# Sequence variants of a minibinder against 2,3-dihydroxy-2,3-dihydro-p-cumate dehydrogenase

The target is 2,3-dihydroxy-2,3-dihydro-p-cumate dehydrogenase from Pseudomonadota.

Target sequence: MAAIFAGQTALVTGAATGIGRATALALATEGARVWINHRGQHQLAERVVEQITANGGDACAIEADVSDPAAVAAMFETIEAHGPLELLVNNAGVILEKPFLETSEADWTMVLGVDLAGVYRCCRHALAQMQPRRSGAIVNVSSDLGFLGREQYVAYCTAKAGVIGLTRSLAREFAADGIRINGVAPGPIATTMVSAEHMSDEWMAKELAIPMARLGTPEEVAAAIVFLLSPQASYFTGQLLGPNGGSWMGA

Starting binder sequence: GPKKYTVDEILEIFGEQNMPAEKNEDGKVIVRVSENINPELLERIKKVAEDQPDYEIVFIPEDEE

Structure prediction before any mutation:
């Protein structure tokens, strides 16, 4: 049996850690050649490449700040020189927790530049080459907070809500070209830093106040992303899946 | 007691917080910090860093070499 993504090239942004890393590993396991995008995390990105190649897969690290138009253009130029891009996962993002009246213009610009403009920019480059080929699939990583909101997360929630609208609009525009564009809206996900020693009991209690009463894993989110990219999701476009433990329940 | 992390784990912690970090030729972990970082987050991260006796962690402004 051929692997699900055999012969296909994928780009995962923000792939050195967390959900992006789990997604890159899962795509490679299913036969994709994976570009591991990162910003200044060369050693971690190399570790992801090493994990993939040790298991017989194919991967390359590539540095680009998704908030920088020239860096993104150069990244896509490099990828295209190695073959057509079939799969895009927009996962790069930053979070900002800050009272709204203390959130500066620079704070706002920084978060939207990465979490929203970066998604727009990568989609623009990917779709420019996918449309003539009438082939491609995109998954954008939003957040349950893009639907719910949360105090002190105004810039983050704004960007993640914007990703929802971006996903839906692009899905409508490119469906006739055979290109599917979906998203995931993760809930609270376990990270290396998240533990009782590093986060207050109050903070952890808030994160766990969801129906499943536990953090999800990066692998649980990656499973949803892989499904949405796969041929088994052929009738999914413009949709957001919620690997979120029940934190948000919507269509 | 305080959690001890390998270099790869500490780099992952910083990466999760969008604080680019690399181990340099001297064996130090250099962490670049944006002026826009939440001060409470930075203090929590610095406490994690103080608990790592096997390597040195140095925080510098993002726009420095």
């Amino acid at each position: 049996m051929a692997a699900i993504f055999a012969g296909q090239t994928a780009l995962v942004t923000g792939a050195a850690t967390g959900i992006g890393r789990a997604t890159a590993l899962a795509l490679a396991t299913e036969g994709a050649r994976v570009w591991i995008n990162h910003r200044g995390q060369h050693q971690l990105a190399e570790r992801v490449v090493e994990q993939i190649t040790a298991n017989g897969g194919d991967a390359c690290a590539i540095e680009a700040d998704v908030s920088d138009p020239a860096a993104v253009a150069a990244m896509f130029e490099t990828i295209e020189a190695h073959g057509p891009l079939e799969l895009l996962v927009n996962n790069a993002g930053v979070i900002l927790e800050k009272p709204f009246l203390e959130t500066s213009e620079a704070d706002w610009t920084m978060v939207l530049g990465v979490d929203l403009a970066g998604v727009y920019r990568c989609c623009r480059h990917a779709l420019a080459q996918m449309q003539p080929r009438r082939s491609g699939a995109i998954v954008n990583v939003s957040s349950d907070l893009g639907f719910l909101g949360r105090e002190q997360y105004v810039a983050y929630c704004t960007a993640k809500a914007g990703v929802i609208g971006l996903t839906r609009s692009l899905a409508r525009e490119f469906a006739a070209d055979g290109i599917r564009i979906n998203g995931v809206a993760p809930g609270p996900i376990a990270t290396t830093m998240v533990s009782a020693e590093h986060m207050s009991d109050e903070w952890m209690a808030k994160e766990l106040a969801i129906p499943m009463a536990r953090l999800g894993t990066p692998e649980e989110v990656a499973a949803a992303i892989v499904f949405l990219l796969s041929p088994q999701a052929s009738y999914f476009t413009g949709q957001l899946l919620g690997p979120n433990g029940g934190s948000w329940m919507g269509a | 007691g305080p959690k001890k992390y390998t270099v790869d784990e500490i780099l992952e912690i910083f990466g999760e917080q969008n604080m680019p970090a690399e181990k340099n030729e001297d064996g130090k972990v250099i962490v670049r910090v944006s002026e826009n970082i939440n001060p409470e987050l930075l203090e929590r991260i610095k406490k994690v860093a103080e608990d790592q006796p096997d390597y040195e962690i140095v925080f510098i402004p993002e726009d420095e070499e």

All structures and binding outcomes here are computational predictions, not measurements.

1. The first variant combines L11→H in the binder's first helix with E22→A in its first strand, and is expected to reduce affinity. L11 rests against target Q43 and L44, while E22 hydrogen-bonds to the backbone of target H42 and Q43. The variant cannot be placed reliably on the target. Histidine is more polar than leucine and alanine's side chain forms no hydrogen bonds, so either mutation could be responsible.

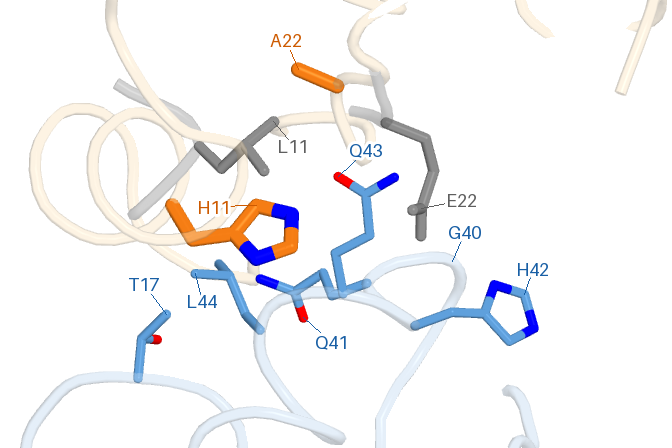
L11→H and E22→A overlaid on the parent's pose near target H42, Q43 and L44, with old side chains gray, new ones orange and target residues blue. Throughout, dashed lines are the polar contacts of just the one model drawn; the text goes by what most predictions agree on, which may be fewer bonds.

2. E12→R, in the first helix, gives a predicted loss. E12 forms a salt bridge with target R21 and a hydrogen bond with target T192. The new contacts are uncertain, but reversing the charge probably turns attraction to target R21 into repulsion.

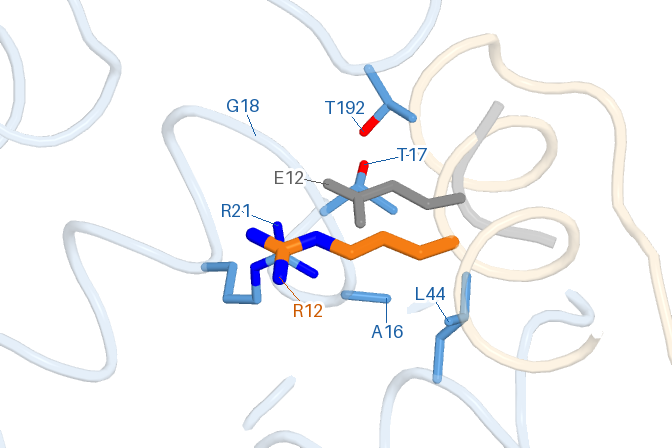
E12→R overlaid on the parent's pose beside target T17, R21 and T192.

3. Pairing the loop mutation N18→V with L41→K in the second helix is expected to reduce affinity. N18 lies against target V94, whereas L41 has no consistent target contact. No dependable binding mode emerges. The loop may need its polar amide, or lysine may disturb the binder's own packing.

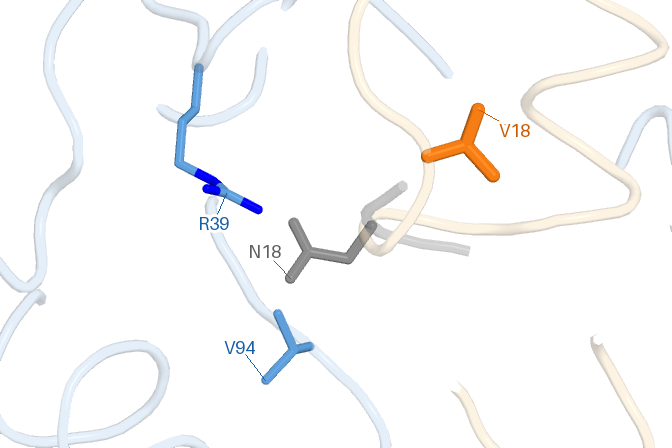
N18→V superimposed on the parent's pose near target R39 and V94.

4. For P20→A, in the same loop, the result is a predicted loss. P20 sits against target R39 and G40, and the alanine variant's placement is unclear. Proline's ring restricts the backbone, so it may both supply a contact surface and hold the loop in shape.

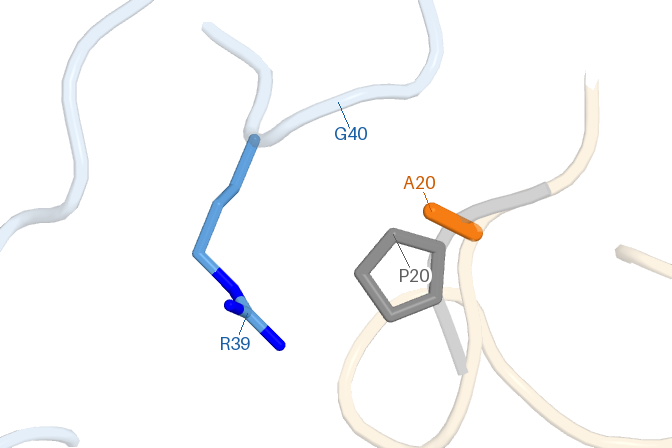
P20→A overlaid on the parent's pose beside target R39 and G40.

5. Together, L11→F and E16→F in the first helix are expected to reduce affinity. L11 touches target Q43 and L44, and E16 hydrogen-bonds to the target loop at T192 and M193. Phenylalanine cannot replace those bonds and may be too bulky at position 11, although the modelled complex is too uncertain to show either effect.

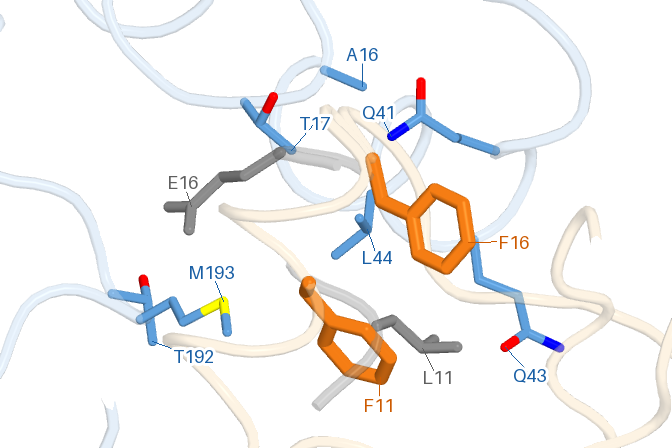
L11→F and E16→F superimposed on the parent's pose near target Q43, L44, T192 and M193.

6. E40→R and V48→L, both in the second helix, bring a predicted gain. Neither original residue contacts the target consistently, nor does R40, while the longer L48 just grazes target A196. Elsewhere, the backbones of N18 and A21 gain hydrogen bonds to target R39 and G40, respectively, and E22 loses some contacts. The benefit may therefore be indirect. Both mutations are carried forward in the parent sequence.

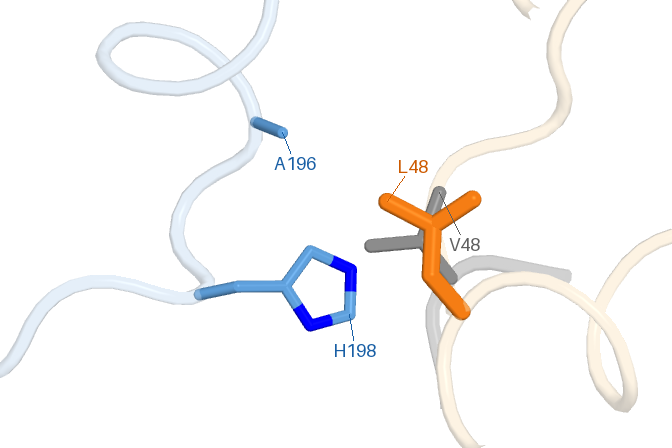
V48→L with target A196 and H198.

7. In the first strand, A21→I is expected to reduce affinity. A21 makes a backbone-to-backbone hydrogen bond with target G40. The variant has no well-defined binding mode, and isoleucine may be more than this closely apposed site can accommodate.

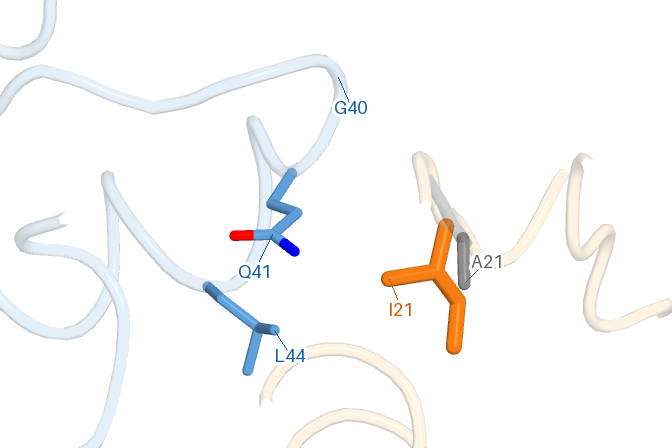
A21→I with target G40, Q41 and L44.

8. Combining E16→A in the first helix with N18→S in the following loop produces a large predicted loss. E16 hydrogen-bonds to target T192 and M193, while N18 touches target V94 and bonds through its backbone to target R39. The variant's contacts cannot be assigned. Removing the carboxylate is a plausible cause, but the shorter serine may contribute.

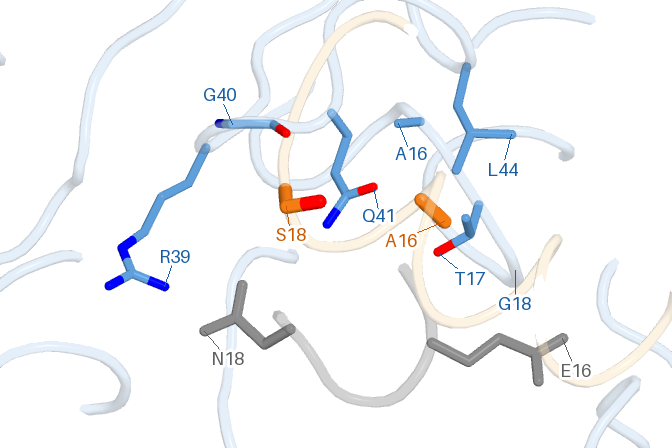
E16→A and N18→S overlaid on the parent's pose near target T17, R39, G40 and Q41.

9. With R44→N and I45→F in the second helix, predicted affinity is essentially unchanged. R44 only brushes target E97, M193, H198 and M199, and asparagine keeps a faint contact with target H198. Position 45 trades packing against target M193 for a light touch on target V194. These contacts seem peripheral, unless the effects cancel. The parent sequence is retained.

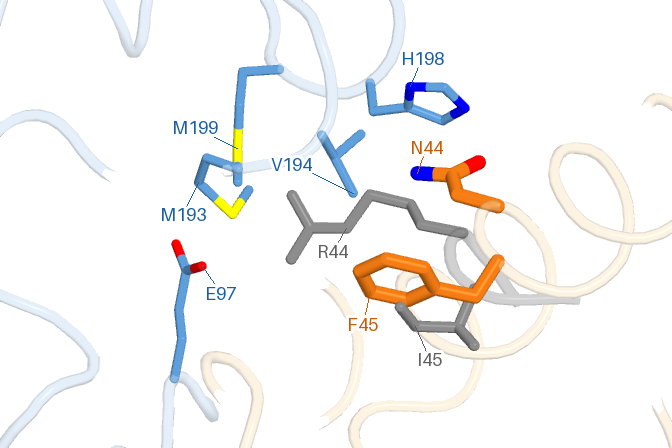
R44→N and I45→F with target E97, M193, V194, H198 and M199.

10. K23→E in the first strand and N38→S in a loop are together expected to enhance affinity. Position 23 keeps its backbone hydrogen bond to target Q43. Serine preserves the bond from position 38 to the backbone of target E97 and now also nestles against that residue, perhaps because a smaller polar group allows a closer approach. The contributions cannot be separated, and both mutations enter the parent sequence.

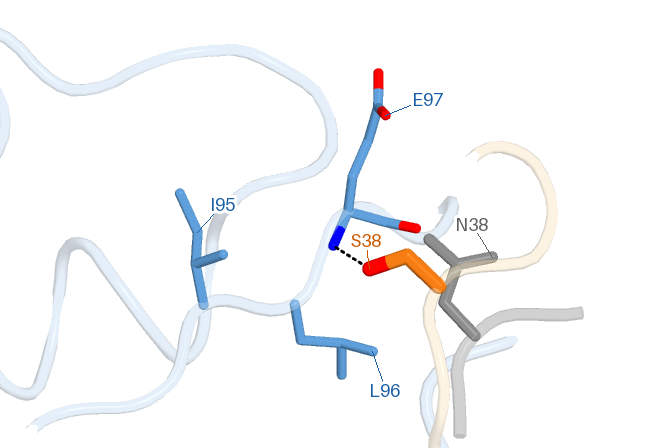
N38→S with target I95, L96 and E97.

11. The variant carrying E12→L in the first helix and N18→L in the adjoining loop shows a large predicted loss. In the parent sequence, E12 pairs with target R21, and N18 hydrogen-bonds to the backbone of target G93. Leucine's side chain can do neither, which may explain why the variant finds no convincing position on the target.

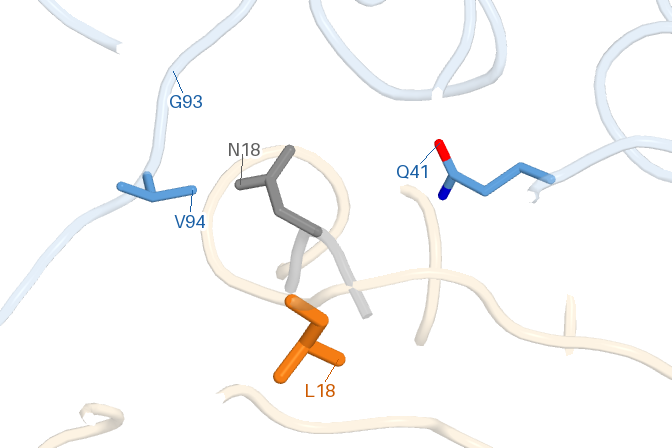
N18→L with target Q41, G93 and V94.

12. The loop mutation P20→R, joined by I45→A in the second helix, is expected to reduce affinity sharply. Arginine still lies against target R39 and G40, but brings its positive charge close to that of target R39. E16 also loses its hydrogen bonds to target T192. Position 45 goes from no consistent contact to grazing target M193, so repulsion is a likely cause, though alanine could also loosen the binder's core.

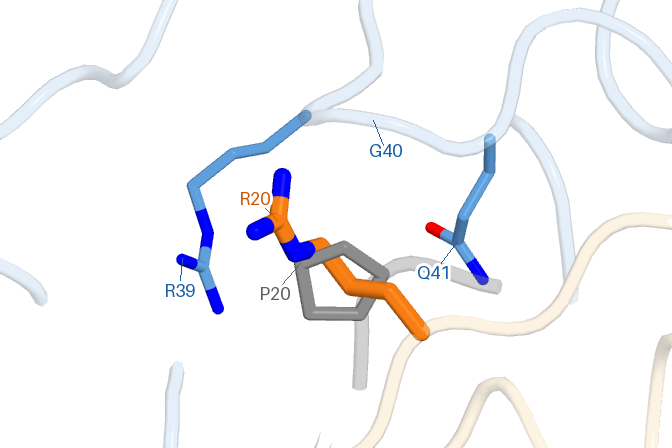
P20→R with target R39, G40 and Q41.

13. K4→F, in the loop near the binder's amino terminus, leads to a large predicted loss. K4 has no persistent contact with the target, and the variant cannot be positioned with confidence. The contacts do not explain this result.

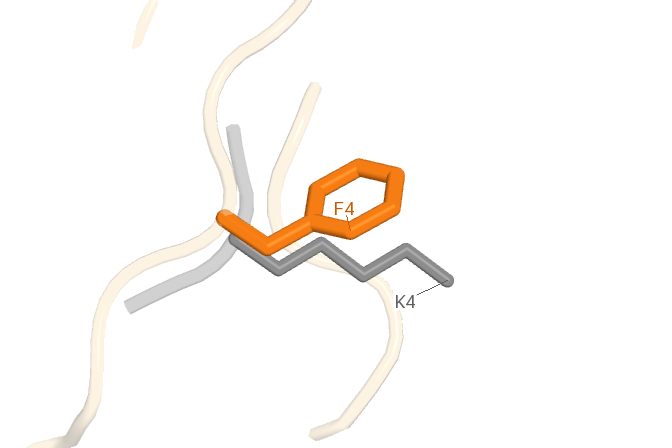
K4→F, with no target residue near enough to be drawn.

14. Introducing I13→L in the first helix and N36→F in a loop is expected to reduce affinity. Leucine retains isoleucine's contacts with target T192 and M193. Phenylalanine lies against target A106, D107 and M110, but gives up asparagine's hydrogen bond to target D107. That bond may be worth more than added nonpolar surface, although the altered shape at position 13 could also matter.

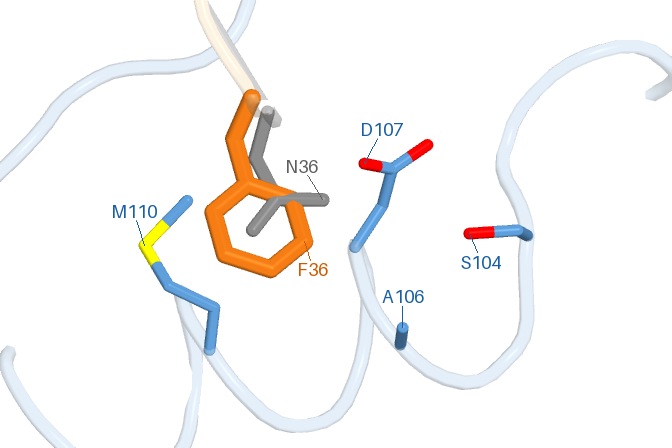
N36→F with target S104, A106, D107 and M110.

15. On its own, E23→Q in the first strand yields a predicted gain. The backbone hydrogen bond to target Q43 persists, M19 replaces G15 as a backbone partner of target Q41, and E12 regains contact with target T17. A neutral amide may suit this position better than a carboxylate, though its direct contacts do not show why. Q23 joins the parent sequence.

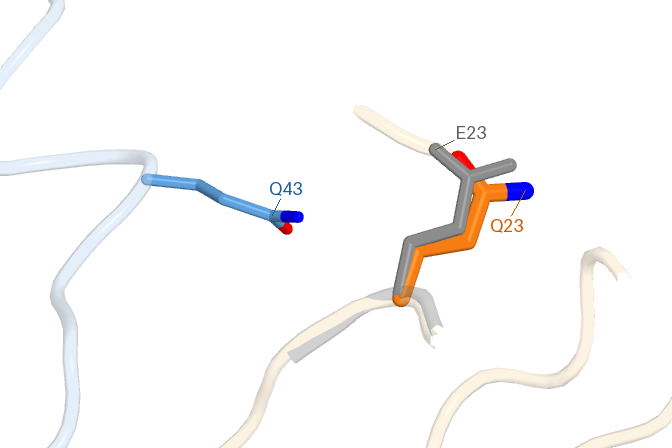
E23→Q with target Q43.

16. When I13→L in the first helix accompanies the loop mutation S38→Y, the predicted loss is large. I13 touches target T192 and M193, and S38 fits against target E97 while bonding to its backbone. The new arrangement is uncertain, but tyrosine may be too large for the serine's place. I13→L also appears in variant 14 and is not tested alone, so it may share responsibility.

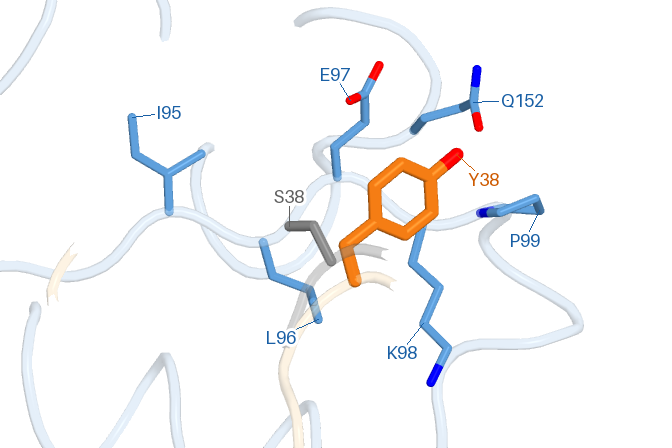
S38→Y overlaid on the parent's pose near target L96, E97, K98 and P99.

17. The strand mutation A21→V is expected to enhance affinity. Valine keeps the backbone bond to target G40, and G15 recovers its bond to target Q41, although L11 loses contact with target Q43. Valine favors an extended backbone and may steady the strand. Isoleucine shares that preference, so its predicted loss in variant 7 suggests a size limit. V21 is kept in the parent sequence.

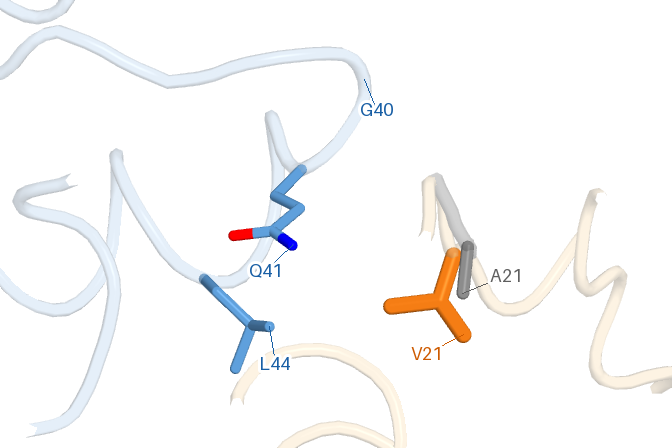
A21→V with target G40, Q41 and L44.

18. I13→T in the first helix and R40→K in the second give a predicted loss. Binder R40 by now forms a salt bridge with target E97, which lysine preserves. Threonine touches target M193 in place of isoleucine's partners, target T192 and V194, and N18 loses its bond to target G93. Poorer nonpolar packing at position 13 is a reasonable inference, though lysine's effect is not isolated. Neither mutation is kept.

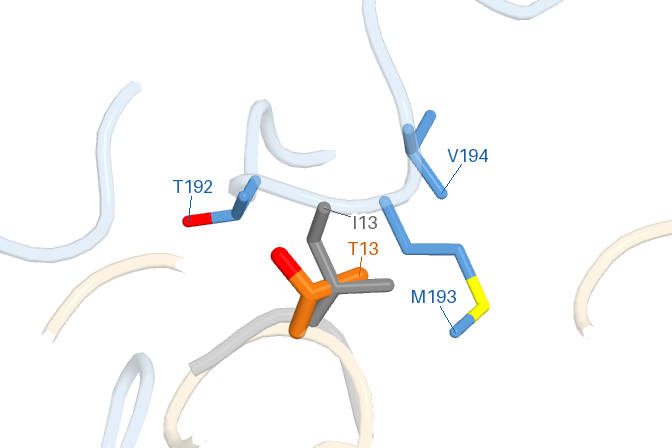
I13→T with target T192, M193 and V194.

The best design overall is variant 17, which differs from the start by A21→V, K23→Q, N38→S, E40→R and V48→L. Together these give a large predicted gain in affinity and a confidently modelled interface.

Final binder sequence: GPKKYTVDEILEIFGEQNMPVEQNEDGKVIVRVSENISPRLLERIKKLAEDQPDYEIVFIPEDEE

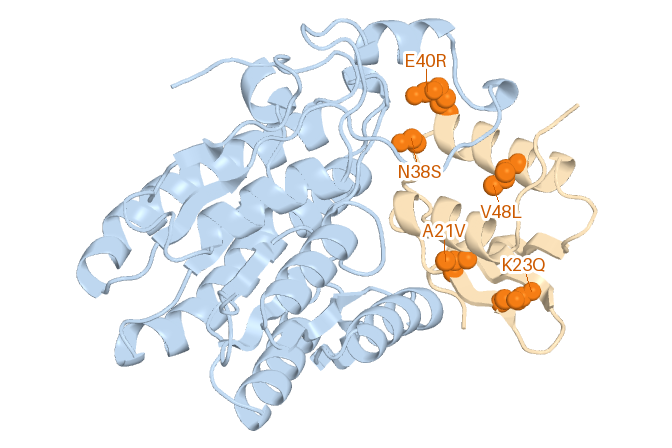
The whole final complex, with the target pale blue, the binder pale orange and side chains that differ from the start as orange spheres.

The predictions favor a binder whose backbone hydrogen-bonds along target R39 to Q43, with asparagine at binder position 18, proline at 20, valine at 21 and neutral glutamine at 23. In the first helix, they favor glutamate at 16 to bond with target T192, isoleucine at 13 against target T192 and V194, and leucine at 11 against target L44. Binder D8 and E62, neither of them varied, form salt bridges with target R47 and R39, respectively.

Further along the binder, the preferred combination has asparagine at 36 bonding to target D107, a small serine at 38 and a positive arginine at 40 engaging target E97, and leucine at 48 against target H198. Several of these preferences rest on paired mutations and remain tentative.

The predictions disfavor positive charge at binder position 12 or 20, close to target arginines, and nonpolar replacements for E12, E16 or N18. They also argue against isoleucine at 21, phenylalanine at 4 and, less certainly, aromatic side chains at 11, 36 and 38.